# Designing a minibinder against a Mycobacteriales HD domain-containing protein

The target was an HD domain-containing protein from Mycobacteriales, possibly just one domain of it.

Target sequence: MSSNDLHDEVEARLAPWQQQLGSDRAAYTNHVLRVLTLCDLLAADQQPRPSTREEFLTAAVLHDIGIWSAGSFDYLAPSCDQARAWLASIDRDDSTGLVVSMIDQHHKLRPAGPPHDPVEIFRRADAIDVERGLLGRFGISRGTYRDLAKRYPNHGFHRRLVSLAARRLRTHPTSPLPMLKW

Starting binder sequence: SRERREARRQVLAILIASSENEPLERRVLSLSDEEIDEIFARARRSPPRGWEGVRRAIREVLSA

This is the structural model for those sequences.
């Protein structure tokens, strides 16, 4: 899929969330685009490419949406609920189990499965993006990430994540990082 | 363990990803395993907890 086609597919799925995303829309859109591109790189020569699969498109668009709709880092259940609703609306309930697993497992610090498994591919892709590619993990060099970020700039995404984590600290002072499990 | 140290490096990378401060990034990414262990030990020993405790501990170790 070309980058223009990918952008269109992502925008189509983000449209219902425009109001909730507000001024964060550009940052979130580009995060989703970077994650999907990273999935393709991590899948190497697998066919079809992750970015052409509904499971990956749905998971990427919705995995963090609950942060904006729920206003907290206790967002995984709302994101999974929205994924179920979307898949039902497009007659793809067969993909629900995989998509829910992708969303539910994406913040684990330990592997969610073998490297070729879609859940693990998605987890690795998100991990690379939230760390801004700085660790050079999973075969994705810092230079590769930098080129990706030139194509899809972060628009303050990482600063926004840290800001939301700071708000969590005020409401849950002993559990400020629920998504970064040991 | 190796897995725990990898997770700790990821947490540090997430924290510095928002800074857009390349000199700070290079310093944090070059920390030894012992320095990383010390950061997390400091963060556990005293308030503040969570992200802010780790940020404070980074500043302390980088200042040493």
């Amino acid at each position: 899929m070309s980058s223009n086609d990918l952008h269109d597919e992502v925008e189509a799925r983000l449209a219902p969330w425009q109001q909730q995303l507000g001024s964060d829309r550009a940052a979130y859109t580009n995060h989703v685009l970077r994650v999907l591109t990273l999935c393709d790189l991590l899948a190497a020569d697998q066919q079809p490419r992750p970015s052409t699969r509904e499971e990956f498109l749905t998971a990427a668009v919705l995995h963090d949406i609950g942060i904006w709709s729920a206003g907290s880092f206790d967002y995984l259940a709302p994101s999974c609920d929205q994924a179920r609703a979307w898949l039902a609306s497009i007659d793809r309930d067969d993909s629900t189990g995989l998509v829910v697993s992708m969303i539910d497992q994406h913040h684990k610090l330990r592997p969610a499965g073998p490297p070729h498994d879609p859940v693990e591919i998605f987890r690795r892709a998100d991990a690379i993006d939230v760390e801004r590619g700085l660790l050079g993990r999973f075969g994705i060099s810092r230079g590769t990430y930098r080129d990706l970020a030139k194509r899809y700039p972060n628009h303050g995404f990482h600063r926004r994540l840290v800001s939301l984590a700071a708000r969590r600290l005020r409401t849950h002072p002993t559990s400020p990082l629920p998504m970064l499990k040991w | 363990s190796r897995e725990r140290r990898e997770a700790r490096r990821q947490v540090l990378a997430i924290l510095i990803a928002s800074s857009e401060n390349e000199p700070l990034e290079r310093r944090v990414l070059s920390l030894s395993d012992e320095e990383i262990d010390e950061i997390f030990a400091r963060a556990r020993r005293s308030p503040p907890r969570g992200w802010e405790g780790v940020r404070r501990a980074i500043r302390e170790v980088l200042s040493a």

Every structure and outcome here was a computer prediction, with nothing measured at the bench.

## Trial 1: F40Y

We began with F40Y, and predicted affinity hardly moved. In the binder's third helix, Phe40 had rested against the target's Trp182, whereas tyrosine found no lasting partner. Contacts came and went elsewhere, perhaps offsetting the loss. The starting design remained the incumbent, our best so far.

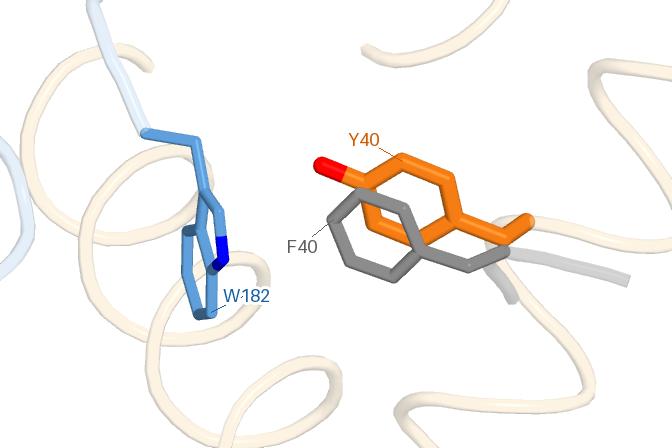
F40Y beside the target's Trp182, with the old side chain in gray, the new one in orange and target residues in blue. Each close-up shows one of several predicted models, with close polar atoms joined by dashes; the text follows the consensus of the predictions, so the two can differ.

## Trial 2: V11M

V11M, in the first helix, left the modelled interaction about as strong as before. Valine had only grazed the target's Leu180 and Trp182, and the longer methionine settled against neither, so there was probably little to lose. Valine stayed.

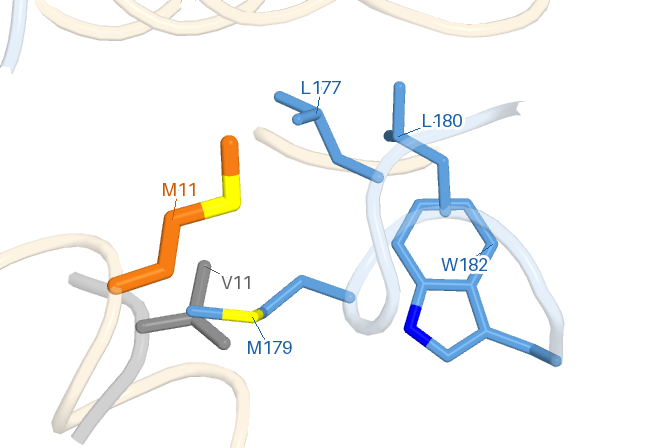
V11M with the target's Leu177, Met179, Leu180 and Trp182.

## Trial 3: A7S

With A7S, predicted affinity fell sharply. Ala7, in the first helix, had nestled against the target's Leu109 and Trp182, but the serine variant could not be placed reliably. A hydroxyl may have been costly to bury between those nonpolar side chains, and serine also favors helices less. We kept alanine.

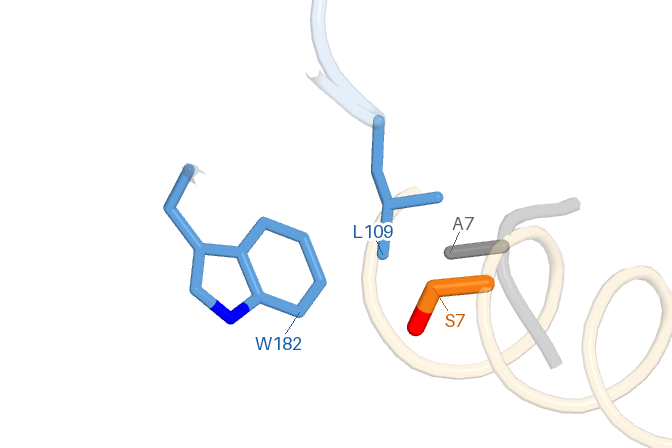
A7S with the target's Leu109 and Trp182.

## Trial 4: W51R

The modelled interaction weakened with W51R. From the fourth helix, Trp51 had lain against the target's Ala165, Leu177 and Leu180. With arginine, the binder's position became uncertain, plausibly because this greasy patch offered nothing to balance a charge. The incumbent stood.

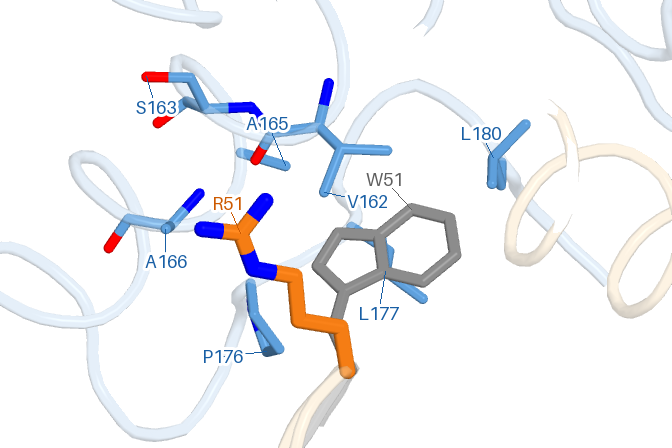
W51R, overlaid on the earlier design's pose, with target residues including Ala165, Leu177 and Leu180.

## Trial 5: E25K

Reversing a charge with E25K lowered predicted affinity. Glu25, in the second helix, had formed a salt bridge with the target's Arg132 and leaned on its Leu134. The lysine variant had no dependable binding arrangement, likely because attraction to the arginine had become repulsion. Glutamate was retained.

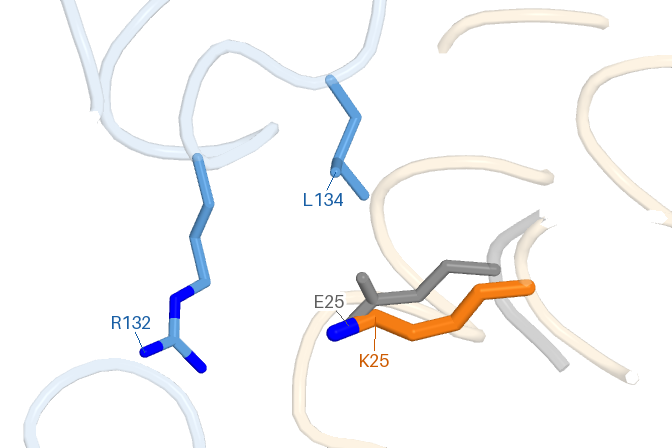
E25K with the target's Arg132 and Leu134.

## Trial 6: A13E

A13E made the modelled interaction much weaker. Ala13 had brought the first helix up against the target's Leu135, and with glutamate no trustworthy complex emerged. The larger, charged side chain may have crowded that leucine or been repelled by the target's nearby Glu131. We discarded it.

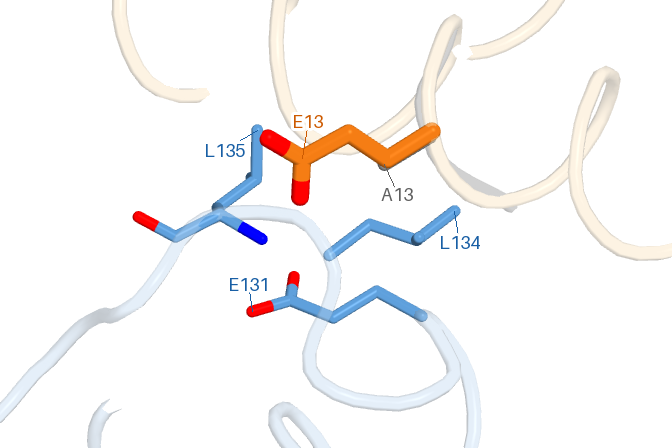
A13E, overlaid on the earlier design's pose, with the target's Glu131, Leu134 and Leu135.

## Trial 7: S63G

Next came S63G, in the binder's tail, and predicted affinity rose. Neither serine nor glycine held any sustained contact with the target. Elsewhere, the binder's Arg9 and Val28 engaged the target's Leu135, and a backbone hydrogen bond linked the binder's Glu25 to the target's Arg142, while the binder's Ala17 left the target's His158. These distant shifts did not clearly explain the gain. The variant became the incumbent.

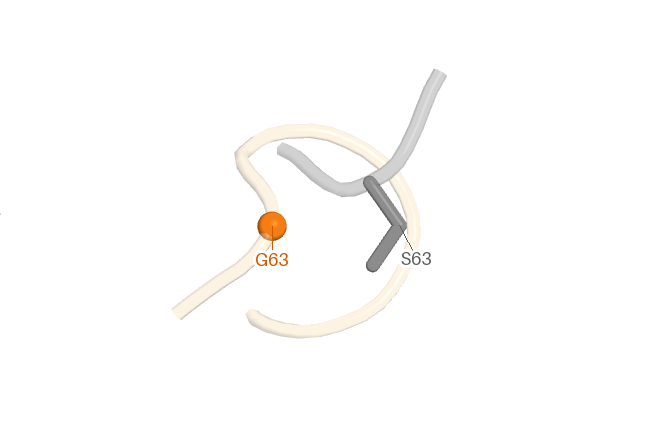
S63G, with no target residue near enough to be shown.

## Trial 8: V28L

V28L strengthened the modelled interaction. Valine, in the second helix, had reached the target's Leu135, while leucine spanned both Leu134 and Leu135. The extra carbon probably let it cover more of this hydrophobic loop. Other contacts shifted too: the binder's Gln10 moved its hydrogen bond from the target's Arg137 to Glu131, and the binder's Ala17 regained the target's His158. We carried V28L forward alongside S63G.

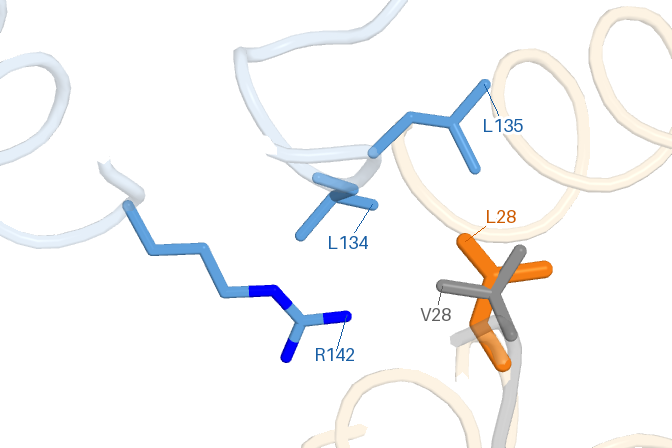
V28L with the target's Leu134, Leu135 and Arg142.

## Trial 9: S18A

Predicted affinity was higher with S18A. Late in the first helix, serine had touched the target's His158, Arg159 and Val162, and alanine kept only His158 and Val162. So why might less contact have helped? Removing the hydroxyl probably made burial against the valine easier, and alanine may have steadied the helix. S18A joined the incumbent.

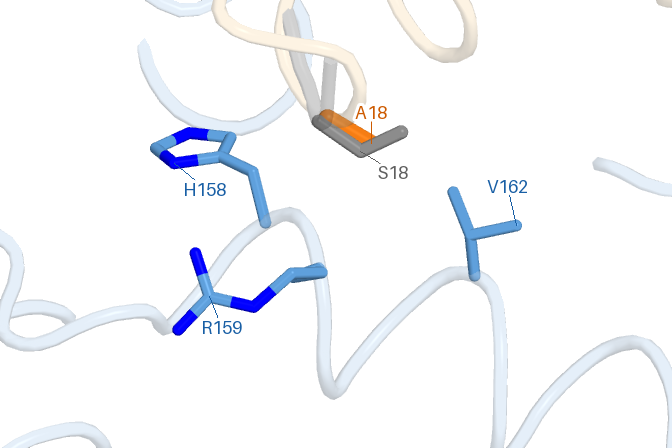
S18A with the target's His158, Arg159 and Val162.

## Trial 10: V11A

V11A made no appreciable difference to predicted affinity. In this incumbent, Val11 sat against the target's Trp182, and alanine preserved that contact. Taken with the earlier methionine result, this suggested that side-chain size mattered little here. We stayed with valine.

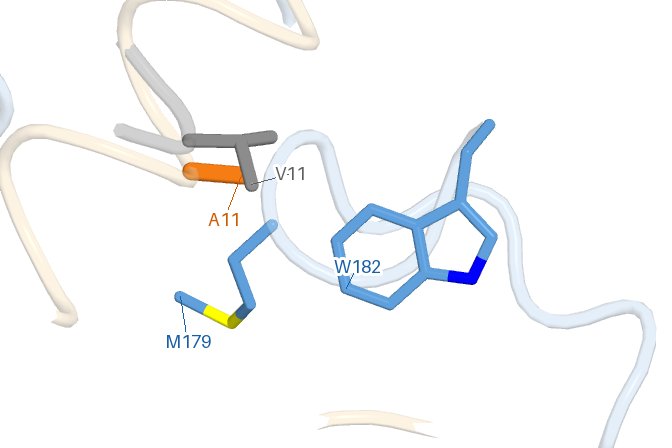
V11A with the target's Met179 and Trp182.

## Trial 11: W51V

After W51V, the modelled interaction was essentially unchanged. Trp51 had by now settled on the target's Met179 and Leu180, and valine met its Ala166 instead. Although arginine had been tested in an earlier design, the comparison suggested that nonpolar character counted for more than a large ring. The incumbent kept tryptophan.

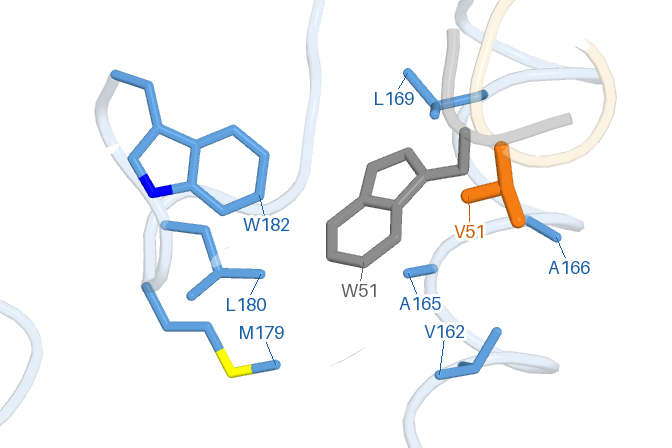
W51V with target residues including Ala166, Met179 and Leu180.

## Trial 12: V54S

V54S brought a steep drop in predicted affinity. Val54, in the fourth helix, had pressed against the target's Trp182, and serine let that contact go. The binder's Gln10 also lost the target's Glu131, and the binder's Leu15 came away from the target's Val162. Valine may therefore have helped seat the whole binder, and it stayed.

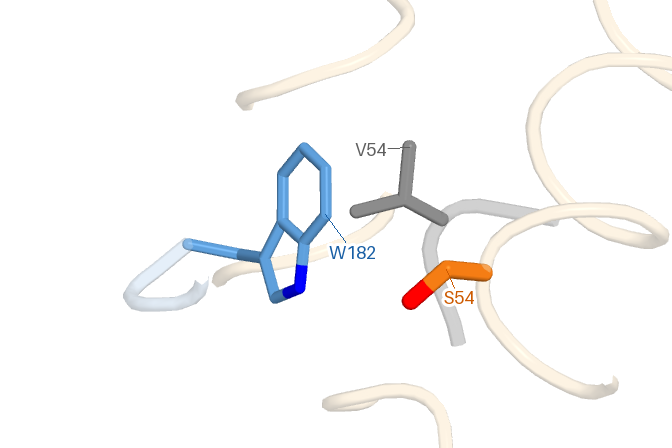
V54S beside the target's Trp182.

## Trial 13: A18L

The modelled interaction became far weaker with A18L. Alanine had fitted against the target's His158 and Val162, but the leucine variant could not be positioned with any certainty. Since alanine had beaten serine and leucine fared so poorly, the site seemed to favor a nonpolar group while leaving very little room. We retained alanine.

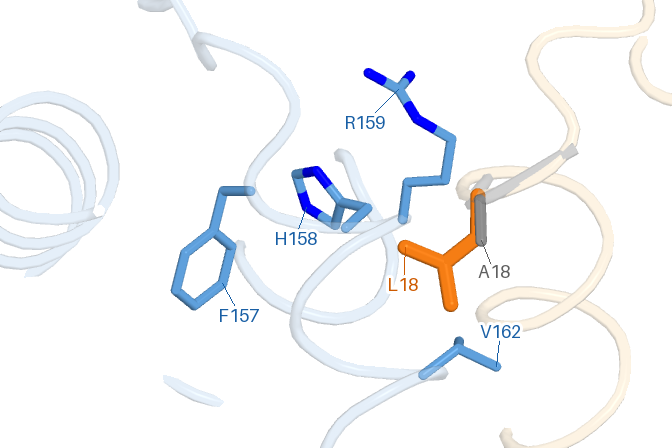
A18L, overlaid on the earlier design's pose, with the target's Phe157, His158, Arg159 and Val162.

## Trial 14: L15P

L15P reduced predicted affinity. Leucine had made solid contact with the target's Val162, which proline only brushed, and the hydrogen bond from the binder's Gln10 to the target's Glu131 disappeared. Besides its shorter reach, proline lacks a backbone amide hydrogen and may have distorted the first helix. It was not adopted.

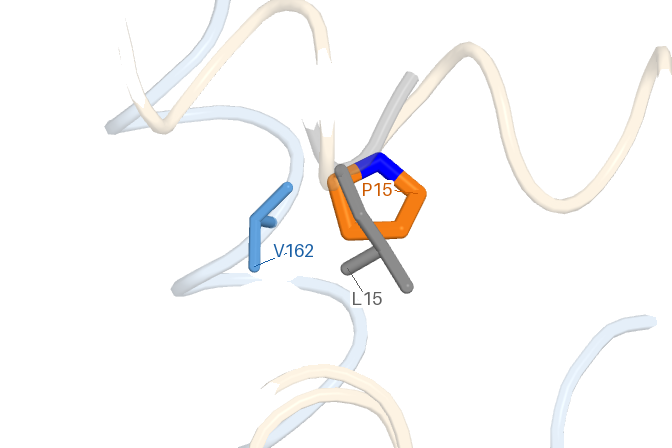
L15P beside the target's Val162.

## Trial 15: L15M

With L15M, the modelled interaction weakened. Methionine is hydrophobic and comfortable in helices, yet it too only skimmed the target's Val162. Helix disruption alone was thus unlikely to explain both results at this position, and leucine's branched shape probably supplied a better fit. Leucine remained.

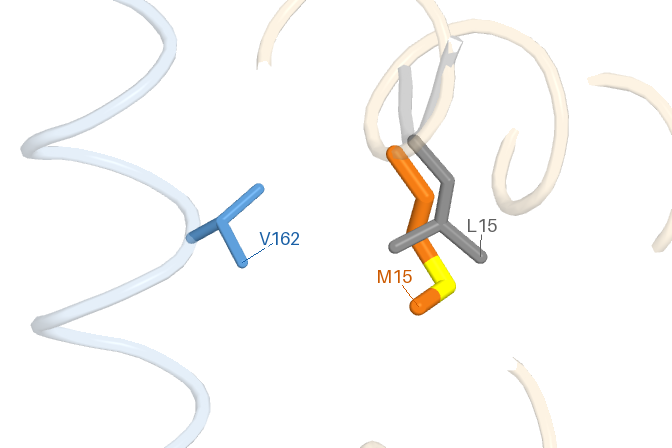
L15M beside the target's Val162.

## Trial 16: E20K

E20K gave a lower predicted affinity. From the loop after the first helix, Glu20 had formed a salt bridge with the target's Arg159. Lysine lost that pairing and made only glancing contact with the target's Arg132. A positive charge presumably sat poorly near these arginines, and the incumbent stood.

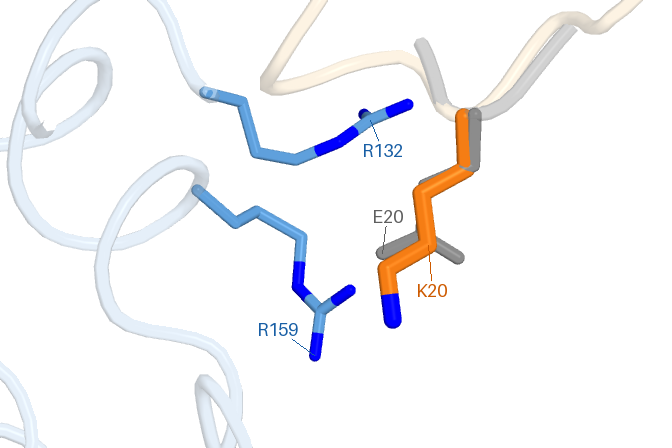
E20K with the target's Arg132 and Arg159.

## What this target wanted from a binder

The best design combined S18A, V28L and S63G. Its predicted affinity was far higher than the starting design's, and its interface was modelled with confidence.

Final binder sequence: SRERREARRQVLAILIAASENEPLERRLLSLSDEEIDEIFARARRSPPRGWEGVRRAIREVLGA

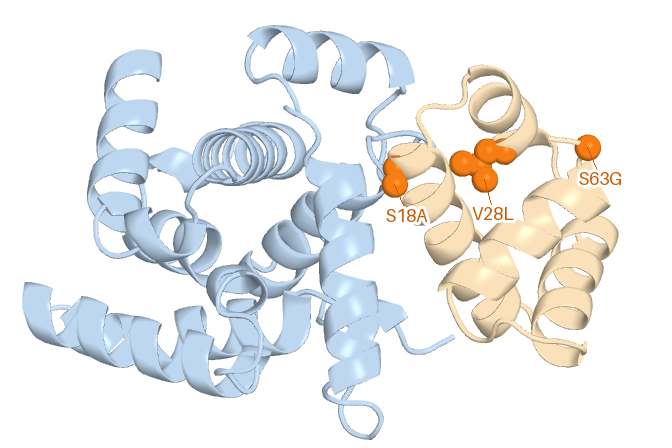
The final complex, with the target in pale blue, the binder in pale orange and the side chains that differ from the start as orange spheres.

The predictions favored nonpolar side chains sized to their sites. These were alanine at binder positions 7 and 13, Leu15 and Ala18 against the target's Val162, Leu28 across its Leu134 and Leu135, and Val54 against its Trp182. Position 51 accepted tryptophan or valine, and positions 11 and 40 tolerated the substitutions tried. Gly63 was favored for reasons that remained unclear.

They also favored acidic side chains facing the target's arginines, with Glu20 paired to Arg159 and Glu25 to Arg132. Other final contacts were never tested by substitution, including the binder's Glu3 with the target's Arg110, Gln10 with Glu131, and Ile14 with Val130.

The changes to avoid, as predicted, were serine at binder positions 7 or 54, glutamate at 13, proline or methionine at 15, a side chain as bulky as leucine at 18, and positive charge at 20, 25 or 51.